Biochemist: The target is a four helix bundle protein from unclassified Elusimicrobiota: METIKELHIFRESENISDSIWKDVLNWDLFCRDTIGKELVNSIDSVNASIAESHSHRSRHGRMHYLYTARGLLFKTLVLVEKASRRELSLVPEVRSAVERLLPHINEYIAQAERAPD

The starting antibody Fv, numbered sequentially along each chain, is: VH: EVQLQESGPSLVKPSQTLSLTCSVTGDSITNGIWSWIRKFPGNKLEYMGYISSSGRTYYHPSLKSRISITRDTSKNQHYLQLSSVTTEDTATYYCANNTGSYWGEGTLVTVSA VL: DIVLTQSPATLSVTPGDSVSLSCRASQSVGERLHWYQQKSHESPRLLIKYASTLASGIPSRFSGSGSGTDFTLSINSVETEDFGMYFCQQQHDLPYTFGGGTKLEIK

The two are predicted to dock like this:
């Protein structure tokens, strides 16, 4: 049985979360309290929702948290784009990493939908 | 207002290391992502890499074995080092913020024996 | 790497003319295409960000359009201070790349 630490989408979202945290810490207070807070919360919740899905035995429970993670990942992508256009410093790889994570989550969701309950 | 200024030698011998300083005023270098760009004879621009607000770096793959971008936050400066230079590294070197809103004046570096 | 092809290489015009400069990307860059002006002995100046957004302090005679692979910089009624080089840059994927430039010169 694979551990959550061996799950690629968990590690990817964790790496993105760590990168965003380091960058947001350098923003001025207004930006941290508004878009920074939303961005950090959103990506942390992607990572947390993936972990929570892994703890459920039923397909219904697993899928609920995987769909939640996907929705939060889309929110994260929107917030990253807003940060870029507002010239808030995020390392350039963050957007690409969020975009790459989406098909990886979709592939994992497809596998989980097919799995025996 | 944010201002950037490059400084360093204008002449470097082949096989030596090119070393440039970017001095930033008007903002802390910990508040942005800072890039080096060079312009070759013939008007070809190359993005060389960046250093992030947290000190992380990115390097163009063609330069990865020879390039180093570092910083000194107490001096509000970041630095470019390019080792093992050849005449093909002759260019005007610019520092800029990553969004391109602020550029230094540029410094011509000639690599010649 | 994403290749940006600018055309024409040189554009000779009289002040007061309206012009368009083309930038074509080898693959989609979405809207992450920026335009720079560089006059002789000056550093690049950002004109247009994100394909169509005018940068701070840039005159409204400059405008940008396009998305994906085909982009246009337009200058309505060229002024004498507009002559120089124009470069496009994509920031969709690292390494960021620039086009080869268009020289805008007086006829």
């Amino acid at each position: 049985m694979e551990t959550i630490k061996e799950l690629h989408i968990f590690r990817e979202s964790e790496n993105i979360s760590d990168s965003i945290w380091k960058d947001v810490l350098n923003w001025d207070l207004f930006c941290r309290d508004t878009i920074g807070k939303e961005l950090v919360n959103s990506i942390d919740s992607v990572n947390a929702s993936i972990a929570e899905s892994h703890s459920h035995r039923s397909r219904h429970g697993r899928m609920h948290y995987l769909y939640t993670a996907r929705g939060l990942l889309f929110k994260t992508l929107v917030l990253v784009e807003k940060a870029s256009r507002r010239e808030l410093s995020l390392v350039p790889e963050v957007r690409s990493a969020v975009e790459r994570l989406l098909p990886h989550i979709n592939e994992y969701i497809a596998q989980a939908e097919r799995a025996p309950d | 207002e944010v201002q950037l200024q490059e400084s360093g030698p204008s002449l470097v011998k082949p096989s030596q290391t090119l070393s440039l300083t970017c001095s930033v005023t008007g903002d802390s270098i910990t508040n942005g992502i800072w890039s080096w760009i060079r312009k070759f004879p013939g008007n070809k621009l190359e993005y060389m890499g960046y250093i992030s607000s947290s000190g992380r770096t990115y390097y163009h793959p063609s330069l990865k074995s020879r390039i180093s971008i570092t910083r000194d936050t107490s001096k509000n400066q970041h630095y470019l080092q390019l080792s093992s230079v050849t005449t093909e590294d002759t260019a005007t070197y610019y520092c800029a913020n990553n969004t391109g809103s602020y550029w230094g004046e540029g410094t011509l570096v000639t690599v010649s024996a | 790497d994403i290749v940006l092809t600018q055309s024409p290489a040189t554009l000779s015009v009289t002040p007061g003319d309206s012009v368009s400069l083309s930038c074509r990307a080898s693959q989609s860059v979405g809207e992450r295409l920026h335009w720079y002006q560089q006059k002789s002995h000056e550093s690049p100046r950002l004109l247009i960000k994100y394909a169509s957004t005018l940068a701070s302090g840039i005159p409204s005679r400059f405008s940008g359009s396009g998305s994906g692979t085909d982009f246009t910089l337009s200058i309505n009624s060229v002024e004498t201070e507009d002559f120089g080089m124009y470069f496009c840059q994509q920031q969709h994927d690292l390494p960021y790349t620039f086009g080869g430039g268009t020289k805008l010169e007086i006829k």

How does it sit?

Structural biologist: All structures and binding changes here are computed predictions, not laboratory measurements. Heavy-chain Tyr50 and light-chain Leu94 and Tyr96 gather around target Pro92. Light-chain Glu31, Arg32 and Lys49 form salt bridges with target Arg85, Glu81 and Glu87, respectively, while heavy-chain Ser53 and Arg56 reach target Asn26 and Asp23.

Biochemist: What does heavy-chain Y58F do in the first round?

Structural biologist: Predicted binding is essentially unchanged, so the starting design stays. With or without its hydroxyl, this CDR-H2 ring only grazes target Glu93.

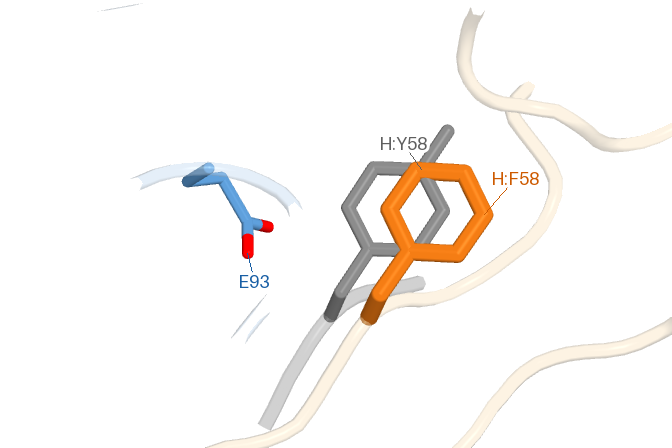
Heavy-chain Y58F beside target Glu93, with the old side chain gray, the new one orange and target residues blue. Each close-up shows one of several predicted models, with close polar atoms joined by dashes; some don't hold up in repeat predictions, and the text doesn't count them.

Biochemist: And heavy-chain Y50G+S52I+S53D+N98D?

Structural biologist: Predicted binding is greatly reduced. Heavy-chain Tyr50 ordinarily rests against target Val91 and Pro92 and hydrogen-bonds to Glu93, which a glycine cannot reproduce. But the variant has no reliable placement, and no single replacement can be blamed.

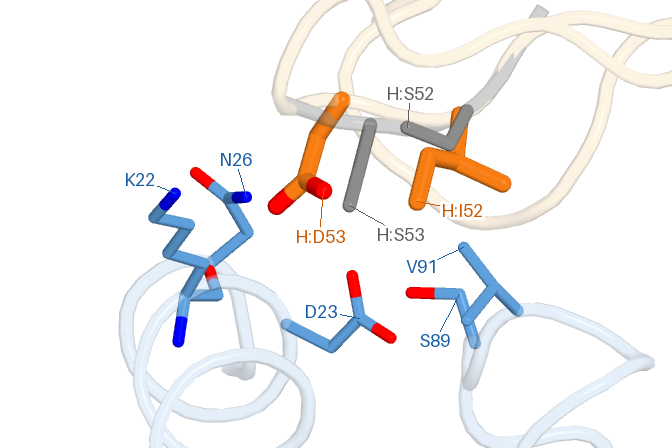
Heavy-chain S53D+S52I overlaid on the earlier pose, near target Lys22, Asp23, Asn26, Ser89 and Val91.

Biochemist: What about heavy-chain S53N with light-chain Y50R+D93N+L94D?

Structural biologist: They are predicted to diminish binding sharply, and the new contacts are uncertain. Arginine replaces a ring lying against target Arg85, and aspartate replaces a leucine beside target Glu93, so charge repulsion may contribute.

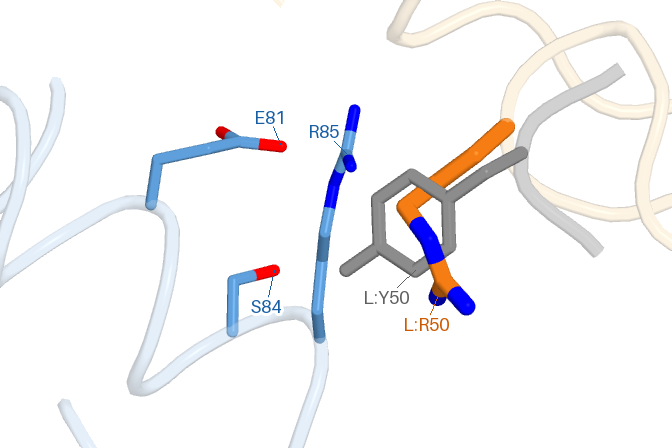
Light-chain Y50R with target Glu81, Ser84 and Arg85.

Biochemist: How does heavy-chain N31R fare?

Structural biologist: Predicted binding is improved, making this the best design so far. In CDR-H1, asparagine brushes target Asn26 and Ser89; the longer arginine also brushes Trp27 and Asp28. Attraction to that aspartate is plausible, though no salt bridge appears.

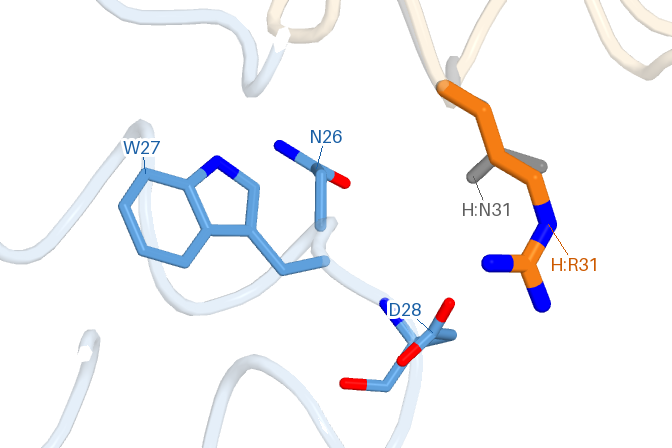
Heavy-chain N31R with target Asn26, Trp27 and Asp28.

Biochemist: On that background, what of heavy-chain I33F+Y50F with light-chain R32S+Y50F?

Structural biologist: Predicted binding is much reduced, with no dependable pose. The tyrosines lose hydroxyls suited to their hydrogen bonds with target Glu93 and Ser84, serine cannot keep the salt bridge to target Glu81, and phenylalanine might crowd the target's Ser89 loop. Any of these could matter.

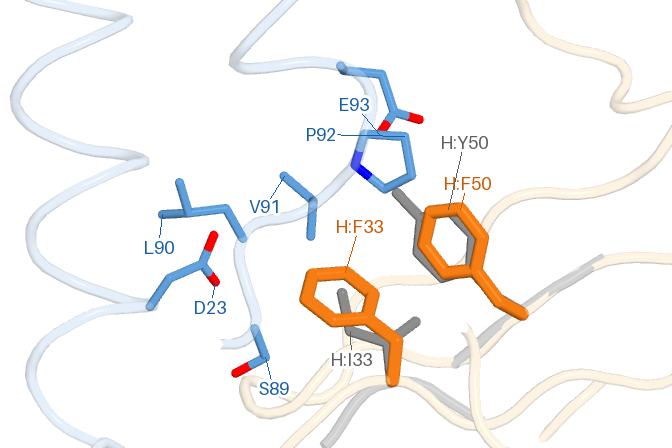
Heavy-chain I33F+Y50F overlaid on the earlier pose, near target Asp23 and Ser89 through Glu93.

Biochemist: And light-chain L94V alone?

Structural biologist: It is predicted to diminish binding. Leucine in this CDR-L3 position nestles against target Pro92 and Glu93, whereas valine just skims Pro92. Light-chain Asp93 gains a hydrogen bond to target Ser96, apparently too little to offset the shorter reach.

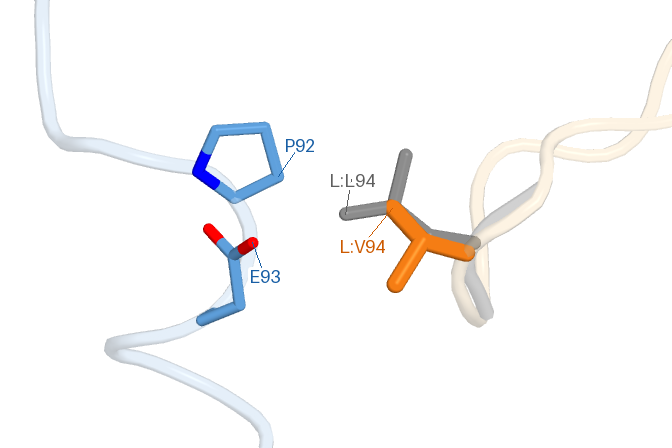
Light-chain L94V with target Pro92 and Glu93.

Biochemist: What comes of heavy-chain G32N+I33T with light-chain R32W+Y96D?

Structural biologist: Predicted binding is severely reduced. Polar side chains replace those covering target Ser89 through Pro92, and target Glu81 loses its charged partner. With no trustworthy pose, these are only candidate causes.

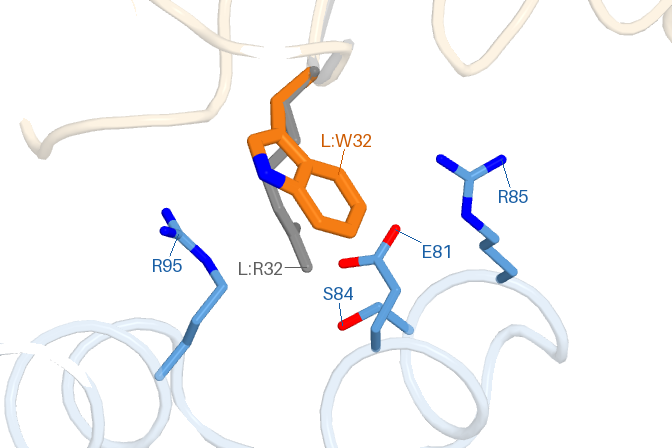
Light-chain R32W overlaid on the earlier pose, near target Glu81, Ser84, Arg85 and Arg95.

Biochemist: How about heavy-chain G32R?

Structural biologist: This replacement is predicted to boost binding and is carried forward. Glycine lightly touches target Ser89, and arginine adds a glancing contact with Glu87. Meanwhile, heavy-chain Ser53 switches its hydrogen bond from target Asn26 to Ser89. Charge attraction may help, but these contacts don't settle the cause.

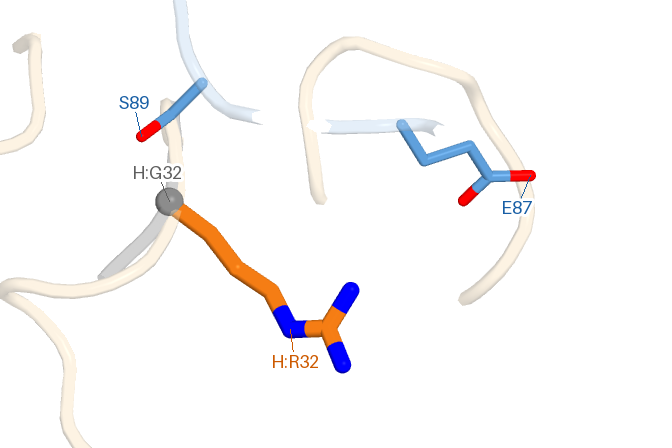
Heavy-chain G32R with target Glu87 and Ser89.

Biochemist: Next, heavy-chain R31A+S53L+S54W+R56H?

Structural biologist: Against the best design so far, predicted binding is greatly reduced. The original residues contact target Asp28, Asn26, Lys22 and Ser19, respectively. Bulky replacements for the serines may not fit there, although the variant cannot be placed reliably.

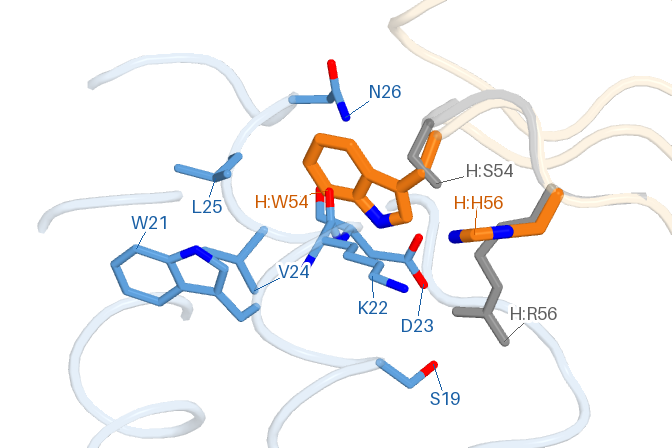
Heavy-chain R56H+S54W overlaid on the earlier pose, near target Ser19 and Trp21 through Asn26.

Biochemist: And heavy-chain S53W with light-chain R32K+L94E+Y96F?

Structural biologist: That set is predicted to diminish binding steeply, leaving the pose unresolved. Tryptophan might crowd target Asn26 and Ser89, lysine may not span target Glu81 and Glu99 as arginine does, and glutamate could repel target Glu93. This round cannot separate those effects.

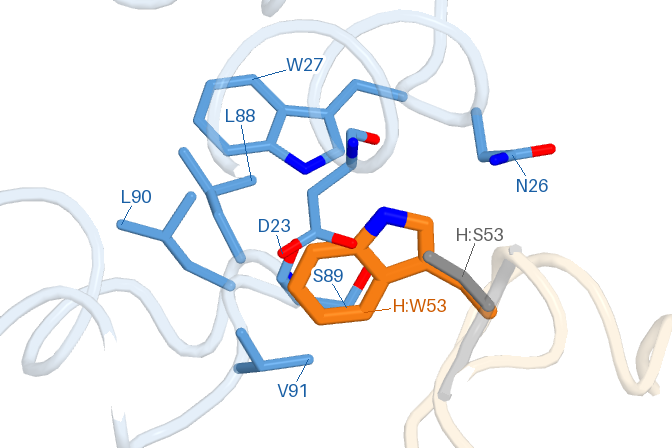
Heavy-chain S53W overlaid on the earlier pose, near target Asp23, Asn26, Trp27 and Leu88 through Val91.

Biochemist: What does heavy-chain Y58F do on the current background?

Structural biologist: It leaves predicted binding about the same, and tyrosine stays. Either ring makes only marginal contact with target Glu93.

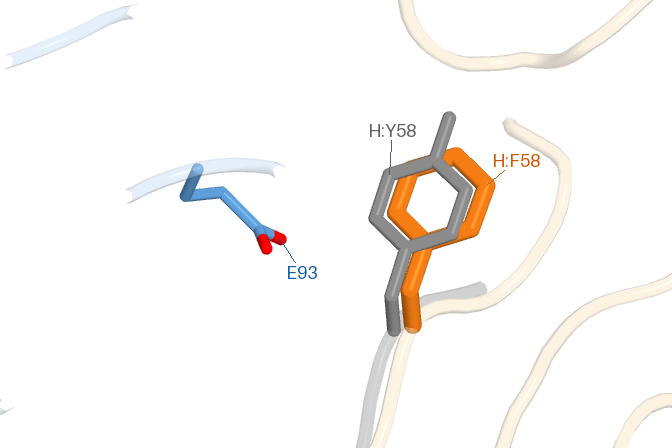
Heavy-chain Y58F with target Glu93.

Biochemist: And light-chain L94F?

Structural biologist: Predicted binding is sharply reduced. Phenylalanine gives up leucine's contact with target Pro92 and scarcely meets Glu93. Heavy-chain Tyr58 now leans on that glutamate, but heavy-chain Ile33 and Tyr50 lose some packing. Taken with valine, this suggests a site fitted to leucine's size and shape.

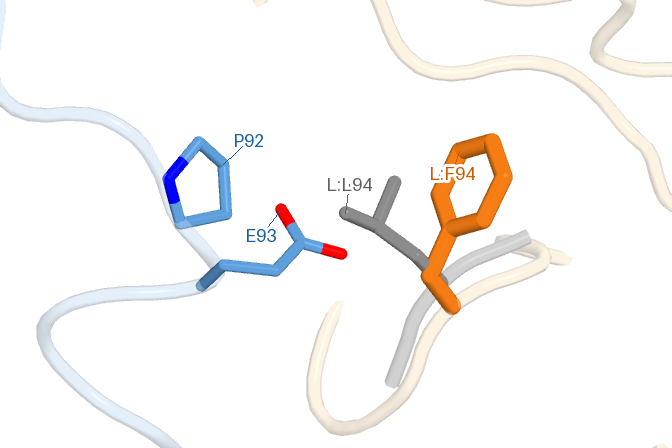
Light-chain L94F with target Pro92 and Glu93.

Biochemist: What happens with heavy-chain G55D and light-chain L54R+H92Y+Y96F?

Structural biologist: Predicted binding is improved, and all four are kept. At light-chain position 92, tyrosine retains histidine's backbone hydrogen bond to target Arg95, adds packing against it and hydrogen-bonds to target Glu99. Light-chain Phe96 covers target Pro92 as tyrosine does, while the other two positions make no steady target contact before or after.

Elsewhere, light-chain Asp93 gains a salt bridge to target Arg95, and heavy-chain Ser53 regains its bond to target Asn26. Light-chain Arg32 trades its salt bridge with target Glu99 for a hydrogen bond to Ser84, and light-chain Gln91 loses a backbone bond to target Arg95. This round alone credits no single replacement.

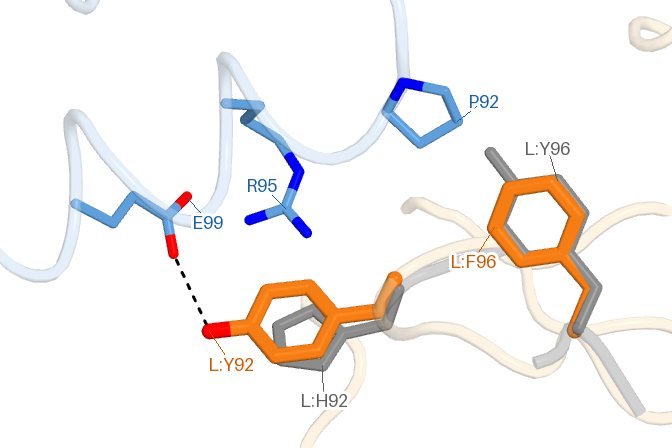
Light-chain H92Y+Y96F with target Pro92, Arg95 and Glu99.

Biochemist: Then light-chain Y92A?

Structural biologist: Alanine is predicted to diminish binding. The backbone bond to target Arg95 survives, but the ring's packing and its bond to target Glu99 disappear, as does the salt bridge from light-chain Asp93. That supports a contribution from the tyrosine side chain itself.

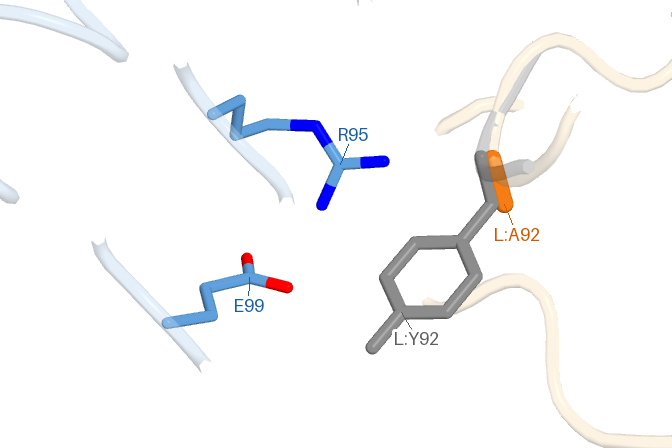
Light-chain Y92A with target Arg95 and Glu99.

Biochemist: How does heavy-chain Y58K turn out?

Structural biologist: Predicted binding is greatly reduced. Despite its positive charge, lysine only grazes target Glu93, like tyrosine. Heavy-chain Ser53 loses its bond to target Asn26, and light-chain Leu94 its packing against target Pro92. Since phenylalanine is tolerated, the ring may brace neighboring binder residues.

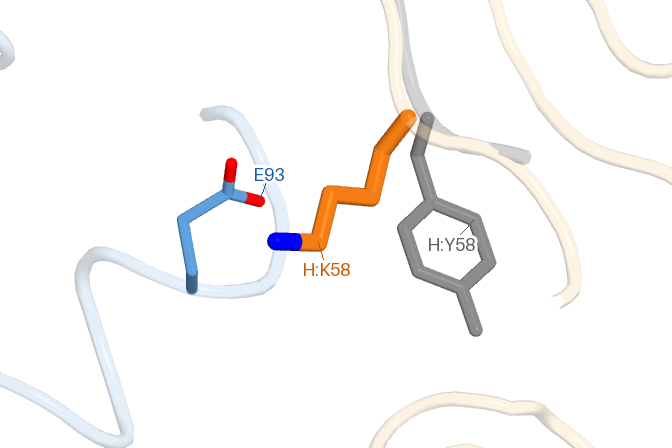
Heavy-chain Y58K with target Glu93.

Biochemist: And heavy-chain T30S+R32T with light-chain R32T+F96N?

Structural biologist: Together they are predicted to diminish binding drastically, and no clear pose emerges. Removing the arginine paired with target Glu81 and the ring against target Pro92 may contribute, but the heavy-chain replacements could too.

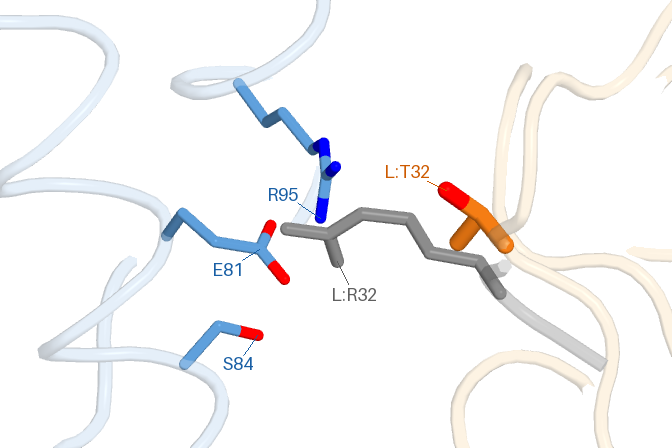
Light-chain R32T with target Glu81, Ser84 and Arg95.

Biochemist: Which design is best overall?

Structural biologist: The one carrying heavy-chain N31R+G32R+G55D and light-chain L54R+H92Y+Y96F. Its interface is confidently modelled, and predicted binding is greatly improved over the start. Its sequence is: VH: EVQLQESGPSLVKPSQTLSLTCSVTGDSITRRIWSWIRKFPGNKLEYMGYISSSDRTYYHPSLKSRISITRDTSKNQHYLQLSSVTTEDTATYYCANNTGSYWGEGTLVTVSA VL: DIVLTQSPATLSVTPGDSVSLSCRASQSVGERLHWYQQKSHESPRLLIKYASTRASGIPSRFSGSGSGTDFTLSINSVETEDFGMYFCQQQYDLPFTFGGGTKLEIK

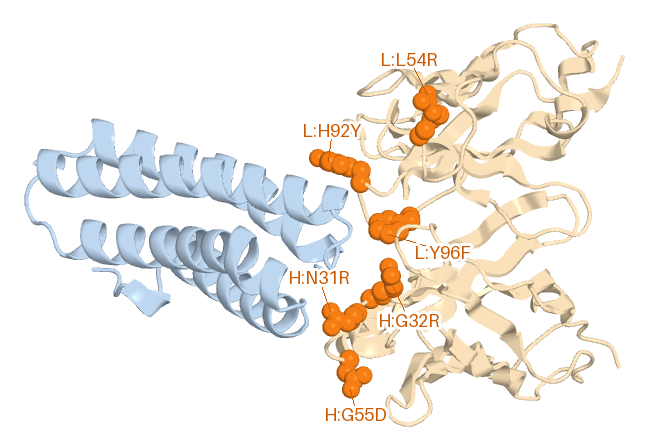
The final complex, with the target pale blue, the binder pale orange and side chains differing from the start as orange spheres.

Biochemist: So what does this target want from a binder?

Structural biologist: The predictions favor close nonpolar packing over target Ser89 through Glu93, supplied by heavy-chain Ile33 and Tyr50, light-chain Leu94 and an aromatic ring at light-chain position 96. Around that, light-chain Glu31, Arg32, Lys49 and Asp93 offer opposite charges to target Arg85, Glu81, Glu87 and Arg95. Light-chain Tyr50 lies against target Ser84 and Arg85, and the small heavy-chain Ser53 hydrogen-bonds to target Asn26 and Ser89.

Single replacements give the clearest preferences: arginines at heavy-chain positions 31 and 32, a ring at heavy-chain 58, tyrosine at light-chain 92 and leucine at light-chain 94. The predictions disfavor shrinking or enlarging that leucine, or putting lysine at heavy-chain 58. More tentatively, because the evidence comes from combined replacements, they disfavor bulk at heavy-chain 53, polar side chains against target Pro92 and removing the positive partner of target Glu81.